Side-chain changes in a nanobody designed against a winged helix-turn-helix regulator

The target was a winged helix-turn-helix transcriptional regulator from Bacteroidota.

Target sequence, possibly one domain of the protein: MGGAIESLTERQVEILELIKENNKIAYREVAQRLEINNSAVQAHFDTLKEKDIIERIGDTRGYWKILKR

Starting nanobody, numbered sequentially along the chain: EVQLVESGGGLVQAGESLRLSCAASGSTSGIRLVGWYRQPPGKQREGVAAIVLDILILYAESVKGRFAISKANAKNTVYLQMNSLRPEDTAVYYCKVMVPGVEYWGQGTQVTVSS

Predicted structure:
């Protein structure tokens, strides 16, 4: 069973970089900085969560945690 | 531009170890990901291990506990320590580097594990 790291795209690495800079970054700011729409941003975040790479801590006042594996 | 040269492949028996090296040269600033990928005979290329943004290390489930990725920043070199090798680990192993907008790949090094 291979493959978890094969699914990290350049976009997803860029998102991880933005979270590293500001772990409270909003989807709208990610969309603006990467020049993609909000639904694409949501899909990338969903993928990163499904792969246990990031976790939402808290709610709207919370932050994104990058999970070391 | 980044140039990648892998070394360290070879023929070993099951249970033995190998250490792969990938030397990076050229414009190596802005590296976001360095990693090892492999292509087993007759199969698609698959990820093995990667260091992402110098904060996240990822491994394929099949190699966790047996393989270890590391790097020596002063030498622009990334390593893959492969322990407890199995015939299923037989593949061409490739080094990859990701910078903004571009992925670079090495030429690959053959690893063959016999029983």
């Amino acid at each position: 069973m291979g493959g978890a790291i094969e699914s990290l795209t350049e976009r997803q690495v860029e998102i991880l970089e933005l979270i590293k800079e500001n772990n409270k970054i909003a989807y709208r700011e990610v969309a603006q900085r990467l020049e993609i729409n909000n639904s694409a941003v949501q899909a990338h975040f969903d993928t990163l969560k499904e792969k246990d790479i990031i976790e939402r801590i808290g709610d709207t006042r919370g932050y994104w945690k990058i999970l070391k594996r | 531009e980044v140039q990648l040269v892998e070394s360290g492949g070879g023929l070993v028996q099951a249970g033995e170890s190998l250490r792969l090296s990938c030397a990076a040269s050229g414009s190596t600033s802005g590296i976001r990901l360095v990693g090892w990928y492999r292509q087993p005979p007759g199969k698609q290329r698959e990820g093995v291990a990667a260091i992402v943004l110098d904060i996240l290390i990822l491994y394929a489930e099949s190699v966790k506990g047996r393989f270890a990725i590391s790097k020596a920043n002063a030498k622009n070199t990334v390593y893959l320590q492969m322990n407890s090798l199995r015939p299923e680990d037989t593949a061409v192993y490739y080094c990859k580097v990701m910078v903004p907008g571009v992925e670079y790949w090495g030429q690959g090094t053959q690893v063959t594990v016999s029983s």

The structures and binding effects described here came from structure-based prediction and were not measured.

The first step, G30S in the nanobody's CDR1, was predicted to be harmless but brought no gain. Neither glycine nor serine kept a lasting contact with the target, so the added hydroxyl group had no evident partner there. The starting design remained the baseline, the best design so far and the one on which the next change was made.

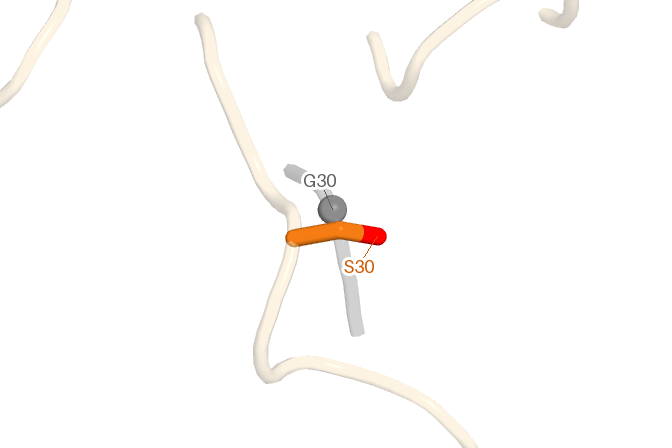
G30S is shown with no target residue near enough to draw; in the close-ups, old side chains are gray, new ones orange and target residues blue. Here and below, any dashes link polar atoms that lie close in one sampled model; the text follows the consensus of the predictions, so the two can differ.

R32K, also in CDR1, came out about level with the baseline and was not adopted. Arginine had rested against target V13 and formed salt bridges with target E14 and E17. Lysine kept the V13 contact and the bridge to E17, while binder A50 picked up a contact with target I5. The bridge to E14 therefore seemed dispensable, although the new contact may have offset its loss.

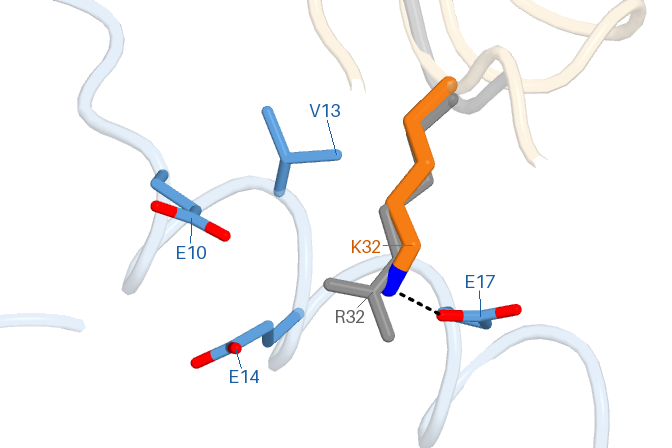
R32K is shown beside target E10, V13, E14 and E17.

The next step, L58W in CDR2, gave a predicted loss. Leucine had lain against target L8, whereas the tryptophan variant could not be placed on the target with confidence. Its large, rigid ring may have been too bulky for the site, but there was no reliable structure to confirm a clash. Binder L58 was retained.

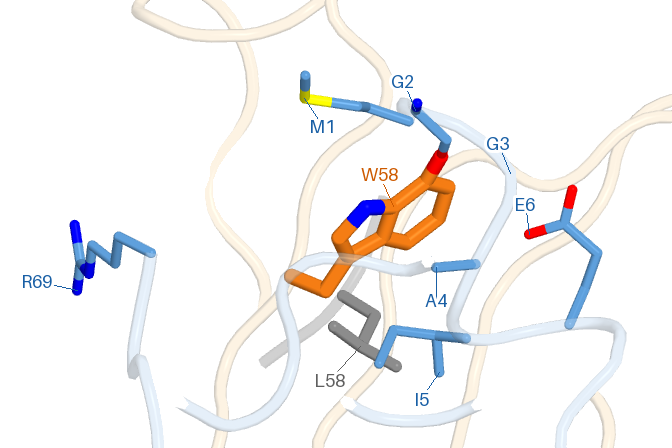
L58W is shown with target residues M1 through E6 and R69.

L53M, elsewhere in CDR2, was inferior by the score. The leucine had contacted V13, L16 and E17 along a target helix, with a backbone hydrogen bond to target K20. With methionine, no dependable arrangement of the complex emerged. Both side chains are nonpolar, so the result suggested that shape mattered, with a branched residue suiting the helix better than a long, flexible one. The baseline stood.

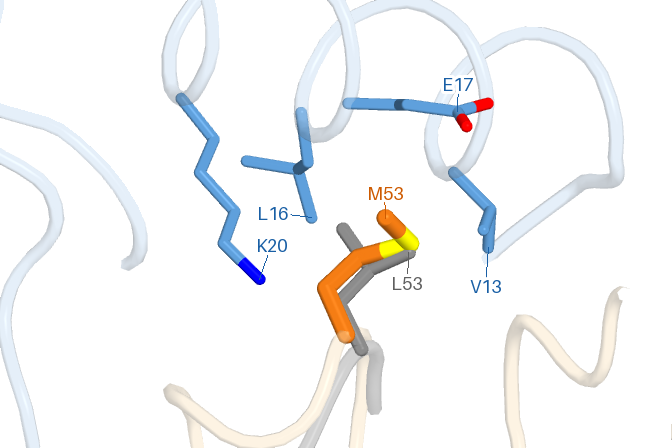
L53M is shown with target V13, L16, E17 and K20.

One step then combined R32L in CDR1, L53V in CDR2 and V99S in CDR3, for a predicted gain. Binder L32 gave up arginine's salt bridges and lay against target V13 and E17. Binder V53 lost the contact with target V13, kept those with L16 and E17, and now leaned on target K20 while preserving the backbone hydrogen bond to it. Binder residue 99 only grazed target E10, whether as valine or serine. This step alone could not divide the credit, and all three changes entered the baseline.

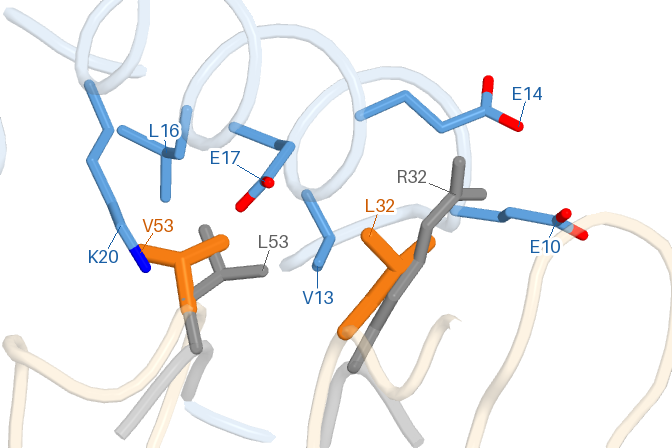
L53V and R32L are shown with target E10, V13, E14, L16, E17 and K20.

On that baseline, L32K was predicted to be harmful. Lysine touched target E17 and formed a salt bridge with it, but lost leucine's contact with target V13. An exposed salt bridge often yields little, because both charges give up favorable interactions with water to form it, and here it apparently did not repay the lost nonpolar contact. Leucine stayed.

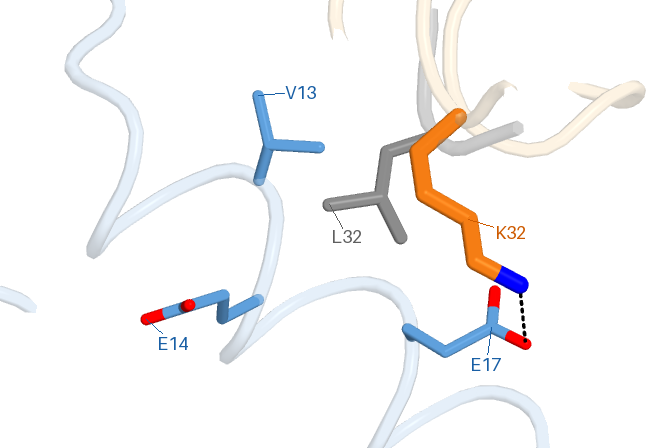
L32K is shown next to target V13, E14 and E17.

P100Y in CDR3 was superior by the score. Proline had only brushed target E10 and E14, but tyrosine settled against target E14, E17 and L34. An aromatic ring can cover both a leucine and the methylene groups of glutamates, which probably explains how it suited such an acidic surface. Contacts also appeared between binder L32 and target E14, binder L33 and target V13, and binder L58 and target A4. Y100 was carried forward.

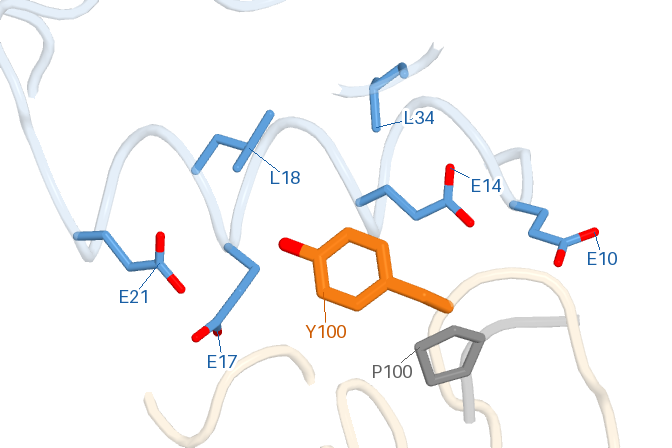
P100Y is shown with target E10, E14, E17, L18, E21 and L34.

L32K was then tried with binder Y100 in place, and the predicted loss was large. Leucine had by now spanned target V13, E14 and E17, while lysine engaged only E17, again with a salt bridge. Binder V53 gained a contact with target K20, but binder L33, A50 and L56 parted from target V13, I5 and R69, respectively. This wider loosening may explain why the same change cost more than before. It was discarded.

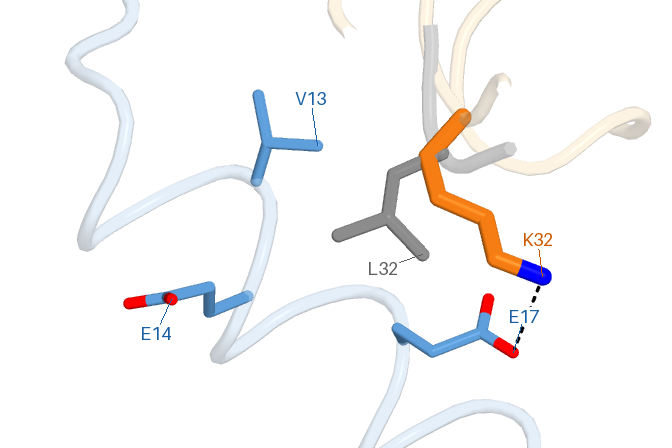
L32K, made in the design carrying Y100, is shown with target V13, E14 and E17.

Together, S29A, V53L and Y100P were far inferior by the score and were set aside. Binder residue 29, in CDR1, had no persistent target contact in either form. Binder L53 still met target L16 and E17 but lacked the backbone hydrogen bond to K20. Proline surrendered tyrosine's contacts with target E14, E17 and L34 and merely skimmed E10. Binder L32, L33 and A50 also lost their respective contacts with target E14, V13 and I5. Removal of the ring was a plausible contributor, though this step did not isolate it.

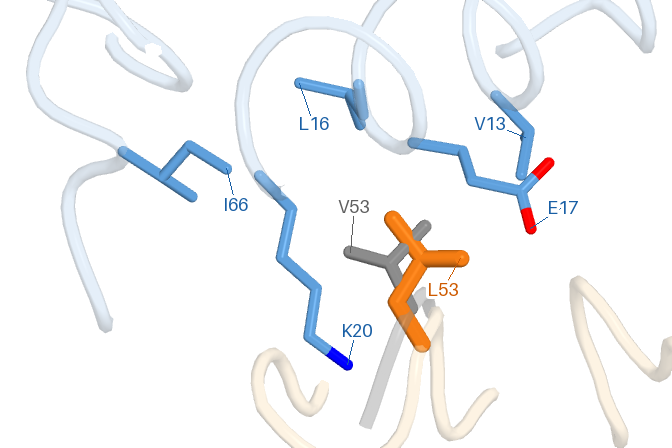
V53L is shown with target V13, L16, E17, K20 and I66.

L32R, which restored the starting residue, was predicted to be very harmful. Like lysine, arginine formed a salt bridge with target E17 and let go of V13 and E14. Contacts also disappeared between binder A50 and target I5, binder L56 and target R69, and binder Y100 and target E14. Leucine had now outperformed both positive residues in single changes, suggesting that compact nonpolar packing was worth more here than matching the target's negative charge. The baseline kept L32.

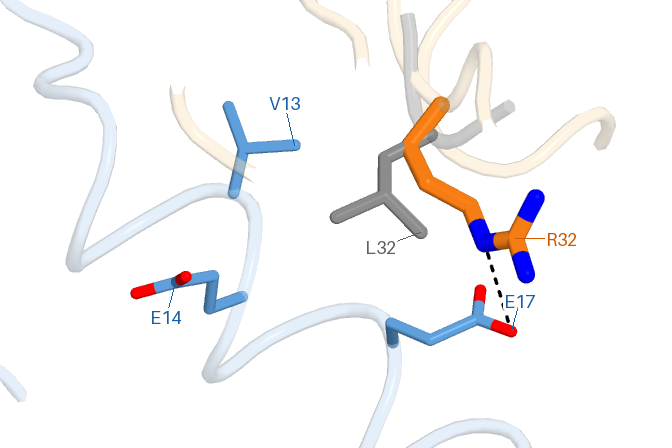
L32R is shown beside target V13, E14 and E17.

At the neighboring CDR1 position, L33F produced a predicted gain. Leucine and phenylalanine both contacted target V13, so no new partner accounted for the difference. The broader ring may have covered the valine more fully. F33 joined the baseline.

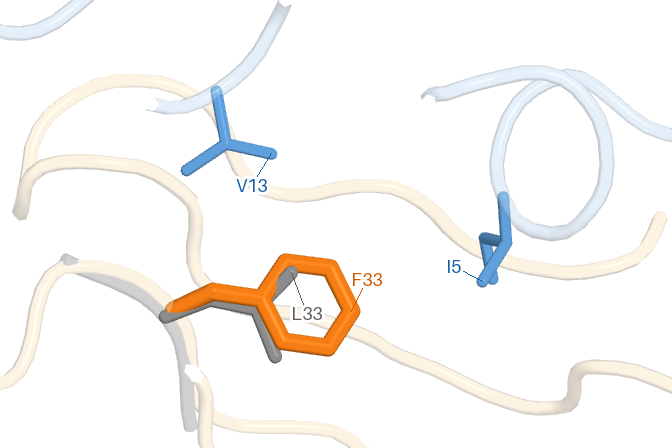
L33F is shown with target I5 and V13.

The following step joined F33R to the CDR2 changes A50M and L56I, and brought a large predicted loss. Binder R33 stayed against target V13 and added salt bridges to E10 and E17. Binder M50 touched target I5, as alanine had, while binder residue 56 moved from target K68 to target I53, I66 and R69.

The nanobody also shifted on the target. Its V52 reached target L16 and its V53 reached target K20 and I66, but its L32 left target E14. In the framework, binder Y37 separated from target I5, and binder G47 lost a backbone hydrogen bond to target E6. The new interactions apparently did not make up for the disturbed fit. No single change could be blamed, and none was kept.

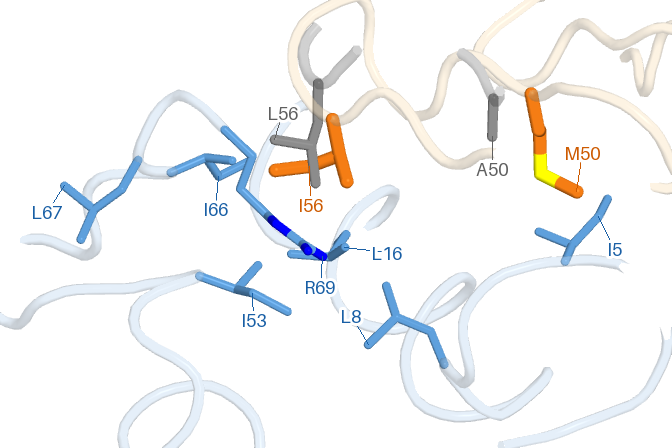
L56I and A50M are shown with target I5, L8, L16, I53, I66, L67 and R69.

Y100Q was inferior to the baseline by the score. Glutamine found no lasting partner where tyrosine had covered target E14, E17 and L34. The adjacent binder G101 lost its backbone hydrogen bonds to target E10 and E14, and binder I55 left target K68, although binder V53 and E103 gained contacts with target K20 and E10, respectively. The ring thus seemed both to supply contact surface and to help position the CDR3 backbone. Tyrosine was retained.

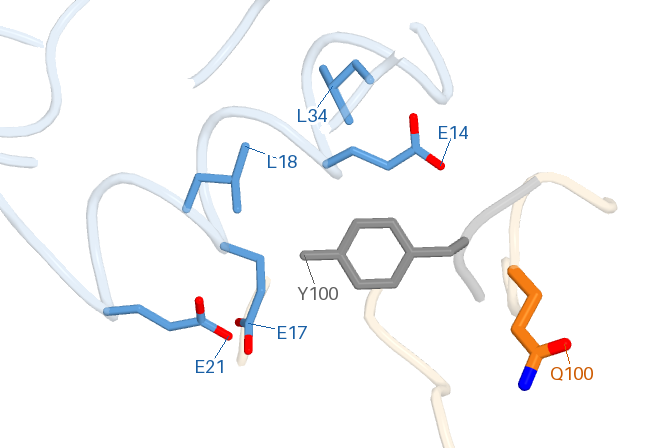
Y100Q is shown with target E14, E17, L18, E21 and L34.

Made alone, S29A was predicted to be harmful. Neither serine nor alanine held a contact with the target, so direct interactions did not explain the result. Elsewhere, binder L32 and Y100 both left target E14 and binder I55 left target K68, while binder V53 gained target K20. An indirect effect on the shape of CDR1 was possible but unproven. S29 stayed in the baseline.

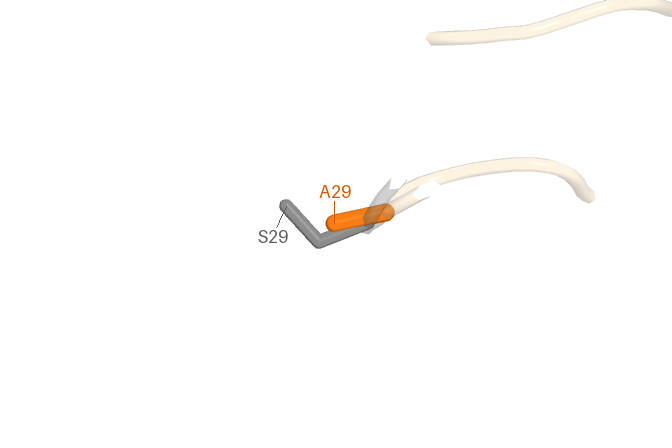
S29A is shown with no target residue close enough to draw.

The combination of V52T in CDR2 with Y100A and E103H in CDR3 was far inferior by the score. In the baseline, binder V52 had sat against target L8 and V13, binder Y100 had covered target E14, E17 and L34, and binder E103 had scarcely reached target E10. The variant had no trustworthy placement on the target. Adding a hydroxyl at a nonpolar site and removing the ring could each have hurt, but the three effects could not be separated. The baseline was unchanged.

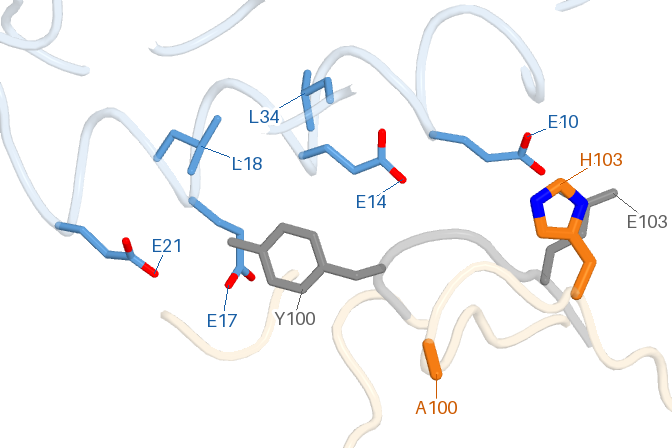
Y100A and E103H are shown with target E10, E14, E17, L18, E21 and L34.

V52D on its own led to a large predicted loss. Valine had nestled against target L8 and V13, and with aspartate the complex could no longer be modelled reliably. A likely reason was the cost of taking a charged carboxylate out of water and placing it beside nonpolar side chains. Valine was kept.

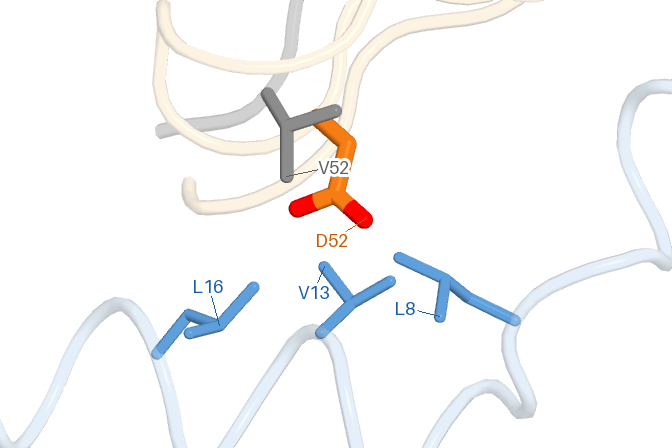
V52D is shown with target L8, V13 and L16.

The best design overall was the baseline established by L33F, carrying R32L, L33F, L53V, V99S and P100Y. It was far superior to the starting nanobody by the score, and its interface was predicted with moderate confidence.

Final nanobody sequence: EVQLVESGGGLVQAGESLRLSCAASGSTSGILFVGWYRQPPGKQREGVAAIVVDILILYAESVKGRFAISKANAKNTVYLQMNSLRPEDTAVYYCKVMSYGVEYWGQGTQVTVSS

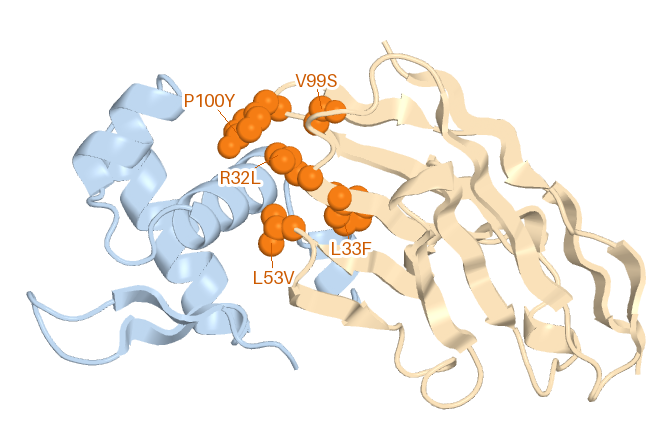
The whole final complex is shown with the target in pale blue, the binder in pale orange and the side chains that differ from the start as orange spheres.

For this target, the predictions favored nonpolar and aromatic side chains laid along the helix bearing target E10, V13, E14 and E17, despite its negative charge. Single changes supported leucine at binder position 32, against target E14 and E17; phenylalanine at 33, against target V13; and tyrosine at 100, across target E14, E17 and L34. In the final model, binder M98 also covered target E10 and V13. Backbone hydrogen bonds linked binder G101 to target E10 and E14, binder V102 to target E10, and binder G47 to target E6.

In CDR2, the predictions favored branched, nonpolar residues of modest size: valine at 52 against target L8 and V13, and leucine at 58 beside target I5. Valine at 53 fitted against target L16 and E17, though it was never compared with leucine in isolation. Further modelled contacts, not tested by single changes, joined binder Y37 and A50 to target I5, binder I55 to target K20, I66 and K68, and binder L56 to target K68, with a salt bridge from binder D54 to target K20.

The predictions argued against replacing binder L32 with a positive residue, and against aspartate at 52, methionine at 53, tryptophan at 58, loss of the ring at 100 and, for less evident reasons, alanine at 29. Overall, they favored close nonpolar packing and preserved backbone hydrogen bonds over additional salt bridges to the target's glutamates.